Interviewer: What surface of the target does this antibody cover?

Designer: The target is an HTH arsR-type domain-containing protein. The antibody Fv covers parts of two helices, the loop between them and a nearby strand, where hydrophobic side chains lie among charged ones. All structures and binding effects described here are computed, not measured.

Interviewer: Here are the sequences, each numbered straight along its chain rather than by an antibody scheme.

Target: MLNDNLFEVLAEPNRRTILDYLRVKECTVGEMVDLMQLSQPGVSKHLRILREAGLVSLRKEAQRHVYSLNAKPLEEIHDWLMPYRQFWTNKLDHLERLLDEDETP

Starting design: VH: QVQLVQSGAEVKKPGASVKVSCKASGYNFKYYIMNWMRQAPGQGLEWMGWIFALRNVTKYADKFQGRVTFTLDTSISTAYMELSRLRSDDTAVYYCARGASNYDPGDYWGQGTLVTVSS VL: DVVMTQSPLSLPVTLGQPASISCRSSQSLGHSNVATELHWYLQKPGQSPQLLIYKISNRASGVPDRFSGSGSGTDFTLKISRVEAEDVGVYYCMQDSYTGSTFGQGTKLEIK

Each round mutates the parent, meaning the best design so far. What does heavy Tyr103→Arg do?

Designer: Computed binding is about unchanged, so the parent stays. In CDR-H3, tyrosine rests against target Arg23 and Leu69 and hydrogen-bonds to the Leu69 backbone. Arginine finds no lasting partner, and some light-chain packing disappears too. The contacts don't explain why this costs so little.

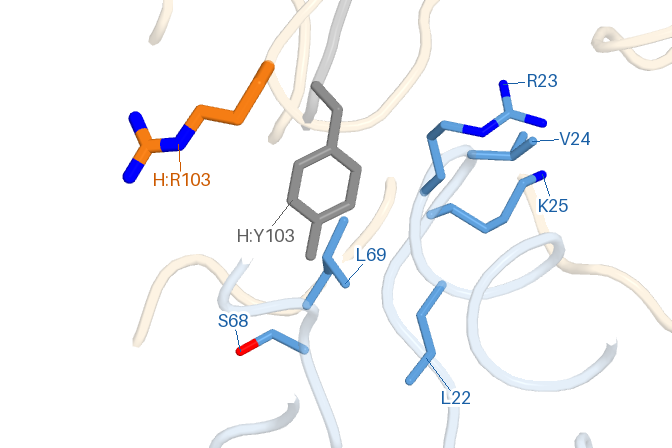
Heavy Tyr103→Arg is shown near target Arg23 and Leu69, with the old side chain gray, the new one orange and target residues blue. Dashes in these pictures mark polar contacts in a single prediction; some don't hold up in repeat predictions, and the text doesn't count them.

Interviewer: And heavy Arg55→Ser, in CDR-H2?

Designer: Computed binding goes down. Arginine forms a salt bridge with target Asp20, hydrogen-bonds to Thr17 and lies against Thr17 and Tyr21. The serine variant cannot be placed reliably, but its side chain is probably too short to cover that helix surface.

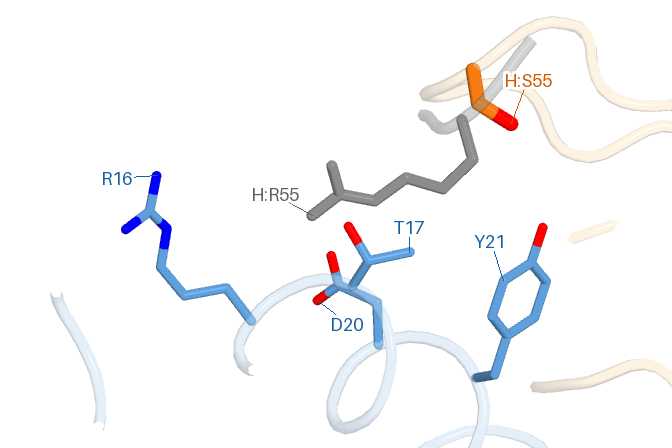
Heavy Arg55→Ser is laid onto the parent's pose beside target Thr17, Asp20 and Tyr21.

Interviewer: What about light Gly30→Gln, in CDR-L1?

Designer: It is disfavored by the calculation. Glycine only grazes target Glu61 and Arg64. The variant's binding geometry is uncertain, so contacts offer no explanation.

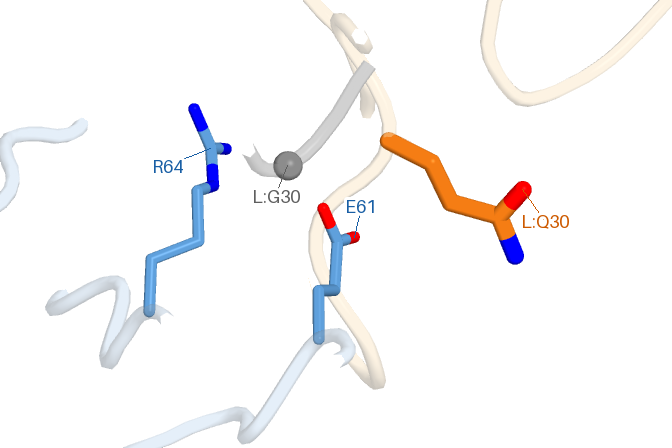
Light Gly30→Gln is overlaid on the parent's pose near target Glu61 and Arg64.

Interviewer: And light Gly30→Glu?

Designer: It underperforms in silico. Where glycine hardly reaches the target, glutamate could meet both attraction from Arg64 and repulsion from Glu61. Without a dependable model of this complex, the cause remains open.

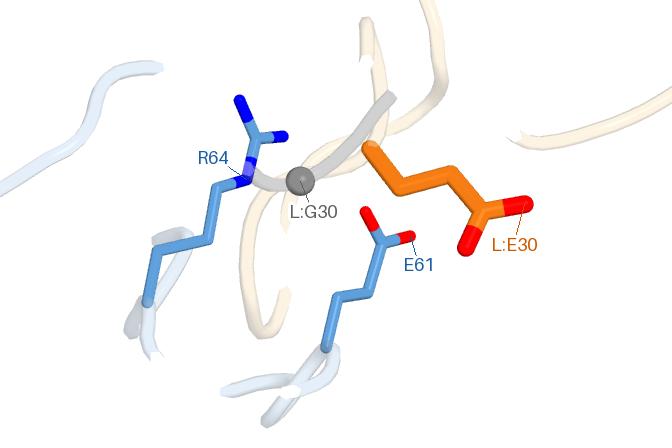
Light Gly30→Glu appears on the parent's pose with target Glu61 and Arg64.

Interviewer: How does heavy Phe52→Ser fare?

Designer: Computed binding drops. This CDR-H2 ring lies against target Asp20 and Tyr21. The variant has no trustworthy placement, though a small polar side chain would presumably give up that packing.

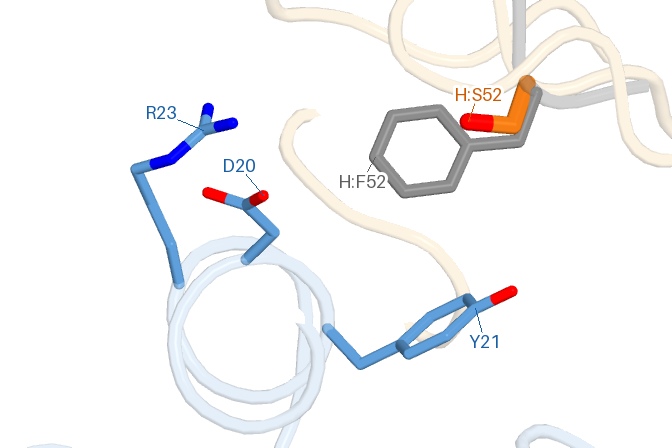
Heavy Phe52→Ser is superimposed on the parent's pose by target Asp20, Tyr21 and Arg23.

Interviewer: What happens with light Tyr98→Trp, in CDR-L3?

Designer: Computed binding goes up sharply, and this becomes the parent. Tyrosine contacts target Tyr21, Val24, Lys25, Cys27 and Leu35 and hydrogen-bonds to the Tyr21 backbone. Tryptophan keeps that packing, reaches target Glu31 and bonds to the Glu26 backbone instead. Heavy Phe52 also gains contact with target Val24. The larger indole seems to fill the space between the helices better while offering its NH to the connecting loop.

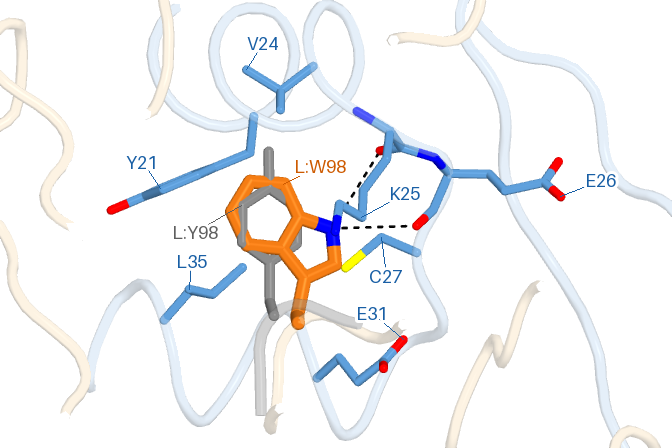
Light Tyr98→Trp sits among target Tyr21, Val24, Lys25, Glu26, Cys27, Glu31 and Leu35.

Interviewer: What about light Thr36→Asn?

Designer: The calculation is essentially indifferent, so threonine stays. Either residue at this CDR-L1 position merely brushes target Arg64. Light His31 picks up contact with target Ala62, to no evident benefit.

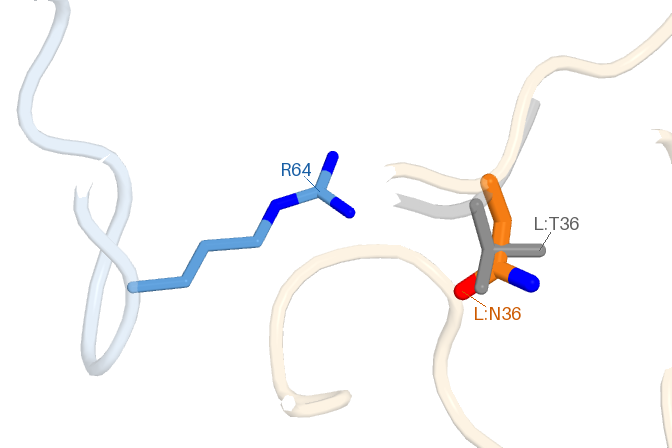
Light Thr36→Asn is shown beside target Arg64.

Interviewer: And heavy Arg55→Tyr?

Designer: It outperforms the parent in silico and is carried forward. The salt bridge to target Asp20 and the hydrogen bond to Thr17 go, but tyrosine lies across Thr17, Asp20 and Tyr21 and hydrogen-bonds to Asp20. A broad ring with a polar tip apparently more than compensates for the lost charge.

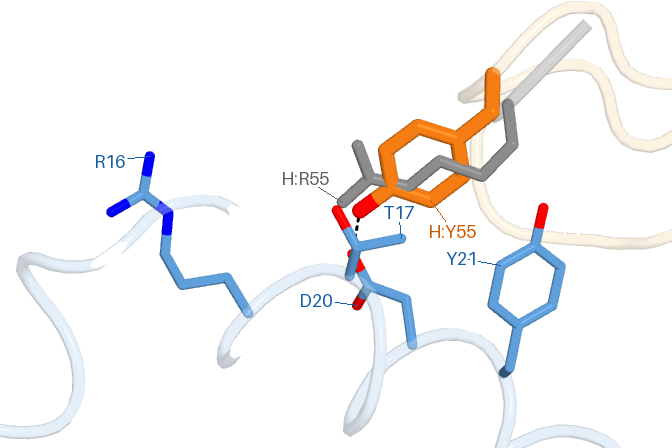
Heavy Arg55→Tyr faces target Thr17, Asp20 and Tyr21.

Interviewer: What does heavy Tyr55→Pro do?

Designer: Computed binding falls. Proline still touches target Thr17 and Tyr21 but loses both the packing and the hydrogen bond with Asp20, which heavy Leu54 also leaves. At target Lys25, a hydrogen bond from light Ser97 appears, while one that light Trp98 makes in this parent disappears. Uncovering target Asp20 is a likely cost.

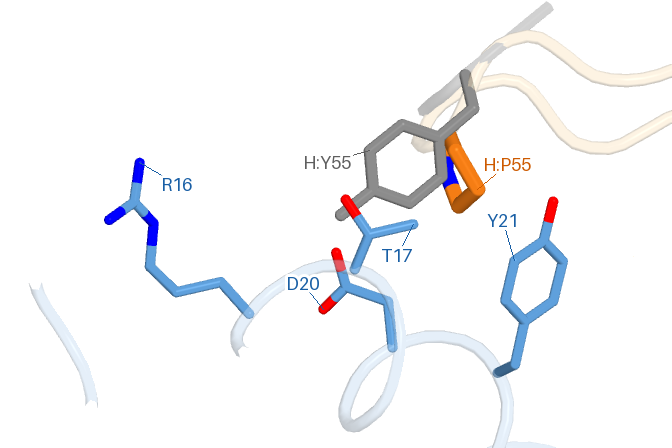
Heavy Tyr55→Pro is drawn with target Thr17, Asp20 and Tyr21.

Interviewer: How about light Trp98→Leu?

Designer: The calculation strongly disfavors it. Leucine retains target Tyr21, Lys25 and Leu35, but loses Val24, Cys27, Glu31 and the hydrogen bonds to the Lys25 and Glu26 backbone. Light Glu37 gains a salt bridge to target Lys25, and light Asp96 settles against that lysine, without making up the loss. Hydrophobicity alone appears insufficient here.

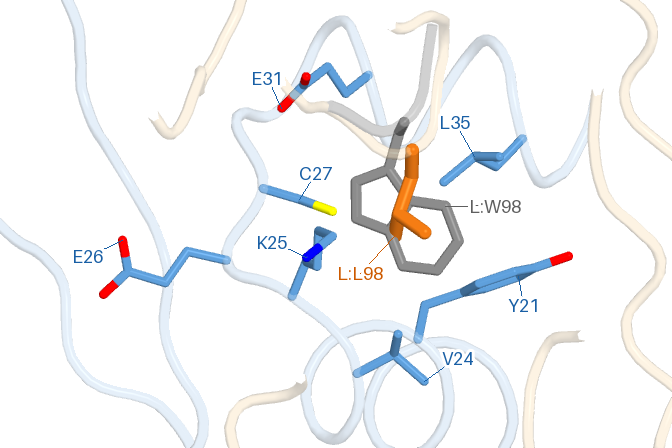
Light Trp98→Leu is surrounded by target Tyr21, Val24, Lys25, Cys27, Glu31 and Leu35.

Interviewer: And heavy Tyr55→Ile?

Designer: It underperforms in silico. Like proline, isoleucine meets target Thr17 and Tyr21 but misses Asp20. Both arginine and tyrosine engage that carboxylate, suggesting that this position rewards a long side chain able to donate a hydrogen bond.

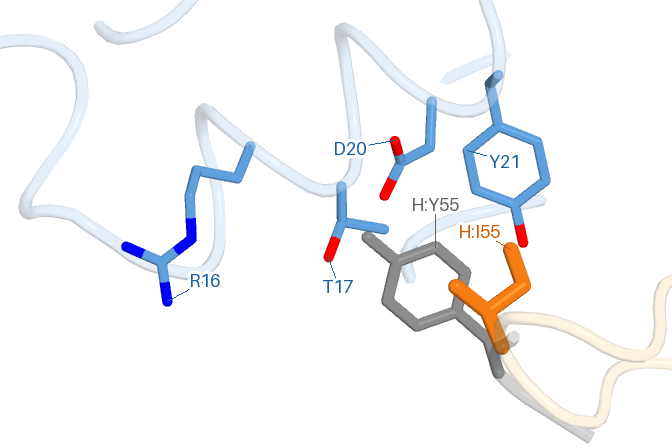
Heavy Tyr55→Ile appears alongside target Thr17, Asp20 and Tyr21.

Interviewer: What comes of heavy Phe52→His?

Designer: Computed binding goes down. Phenylalanine now contacts target Tyr21 and Val24, whereas histidine keeps only Tyr21, and heavy Leu54 loses target Asp20. New hydrogen bonds, from heavy Tyr55 to target Thr17 and from heavy Ser101 to the target Arg23 backbone, don't compensate. Together with serine, this points to a preference for a large nonpolar ring.

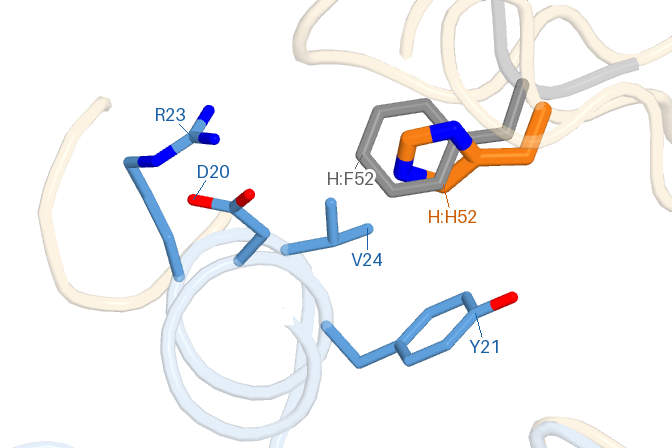
Heavy Phe52→His is shown with target Asp20, Tyr21, Arg23 and Val24.

Interviewer: And heavy Tyr103→Phe?

Designer: Computed binding holds roughly level, and tyrosine stays. In this parent's model, tyrosine only skims target Arg23 and Ala71, while phenylalanine rests against Arg23. The hydroxyl looks dispensable, consistent with the earlier tolerance of arginine.

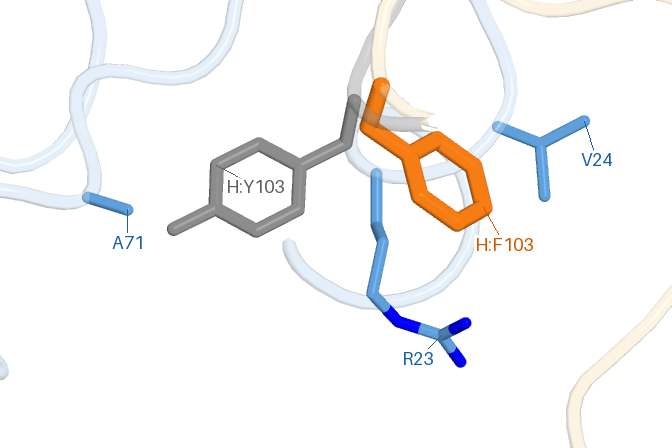
Heavy Tyr103→Phe lies near target Arg23, Val24 and Ala71.

Interviewer: How does light Gly30→Leu fare?

Designer: It is favored by the calculation and joins the parent. Glycine scarcely reaches target Arg64, whereas leucine nestles against Ala62, and the backbone of light Thr36 gains a hydrogen bond to target Arg64. Since glutamine and glutamate fare worse than glycine, albeit in an earlier parent, nonpolar character may matter more than added size.

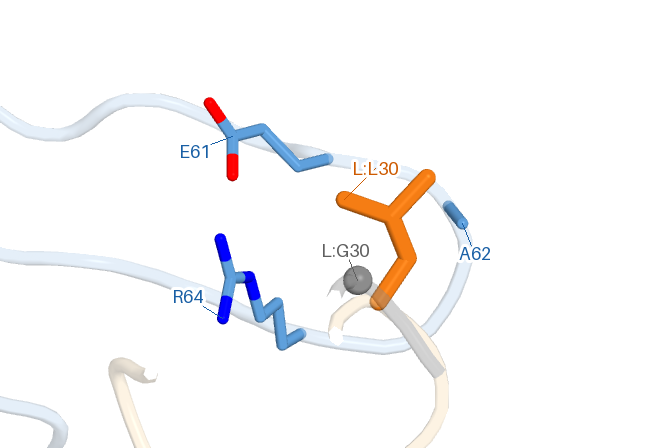
Light Gly30→Leu is drawn beside target Glu61, Ala62 and Arg64.

Interviewer: What about light Val34→Thr?

Designer: It performs about equally in silico, so valine remains. These similarly shaped CDR-L1 residues both touch target Glu31 and hydrogen-bond through their backbone to target Arg64. The added hydroxyl finds no new partner on the target.

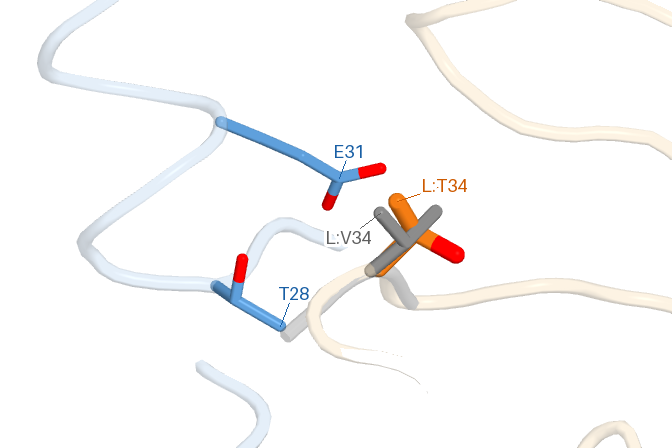
Light Val34→Thr appears with target Thr28 and Glu31.

Interviewer: And light Asn33→Gly?

Designer: Computed binding hardly moves, and asparagine is kept. This CDR-L1 residue bonds to target Thr28 through its backbone, as glycine also does, which probably explains why the side chain matters little.

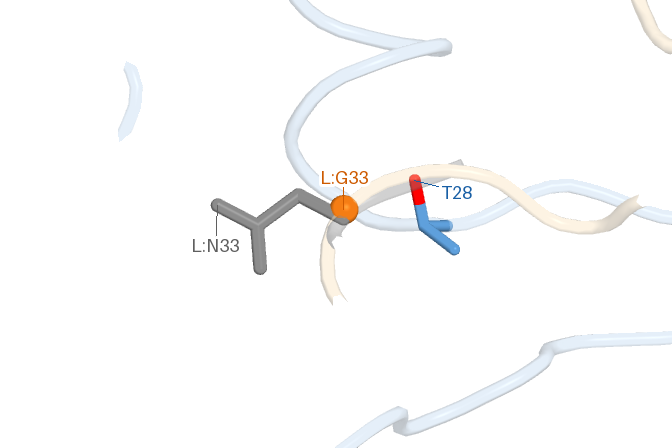
Light Asn33→Gly is shown next to target Thr28.

Interviewer: Which design comes out best overall?

Designer: The one combining light Tyr98→Trp, heavy Arg55→Tyr and light Gly30→Leu. It far outperforms the start in silico, and its interface is predicted with confidence.

Its sequence is: VH: QVQLVQSGAEVKKPGASVKVSCKASGYNFKYYIMNWMRQAPGQGLEWMGWIFALYNVTKYADKFQGRVTFTLDTSISTAYMELSRLRSDDTAVYYCARGASNYDPGDYWGQGTLVTVSS VL: DVVMTQSPLSLPVTLGQPASISCRSSQSLLHSNVATELHWYLQKPGQSPQLLIYKISNRASGVPDRFSGSGSGTDFTLKISRVEAEDVGVYYCMQDSWTGSTFGQGTKLEIK

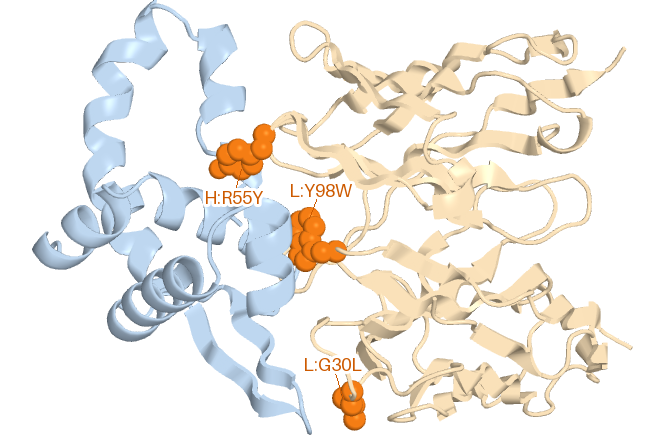
The whole final complex shows the target in pale blue and the binder in pale orange, with side chains that differ from the start as orange spheres.

Interviewer: So what does this target want from a binder?

Designer: Above all, the predictions favor tryptophan at light 98, spanning target Tyr21 to Leu35 and hydrogen-bonding to the loop backbone. They also favor tyrosine at heavy 55, covering the helix and bonding to target Asp20, phenylalanine at heavy 52 against target Tyr21 and Val24, and a nonpolar leucine at light 30 beside target Ala62. Modelled salt bridges join light Lys55 to target Glu26 and light Asp96 to target Lys25, though no round tests them.

Heavy 103 and light 33, 34 and 36 tolerate the substitutions tried. The calculations argue against trading the indole at light 98 for a smaller aliphatic group, putting small or polar residues at heavy 52, placing glutamine or glutamate at light 30, and giving heavy 55 a side chain that cannot engage target Asp20.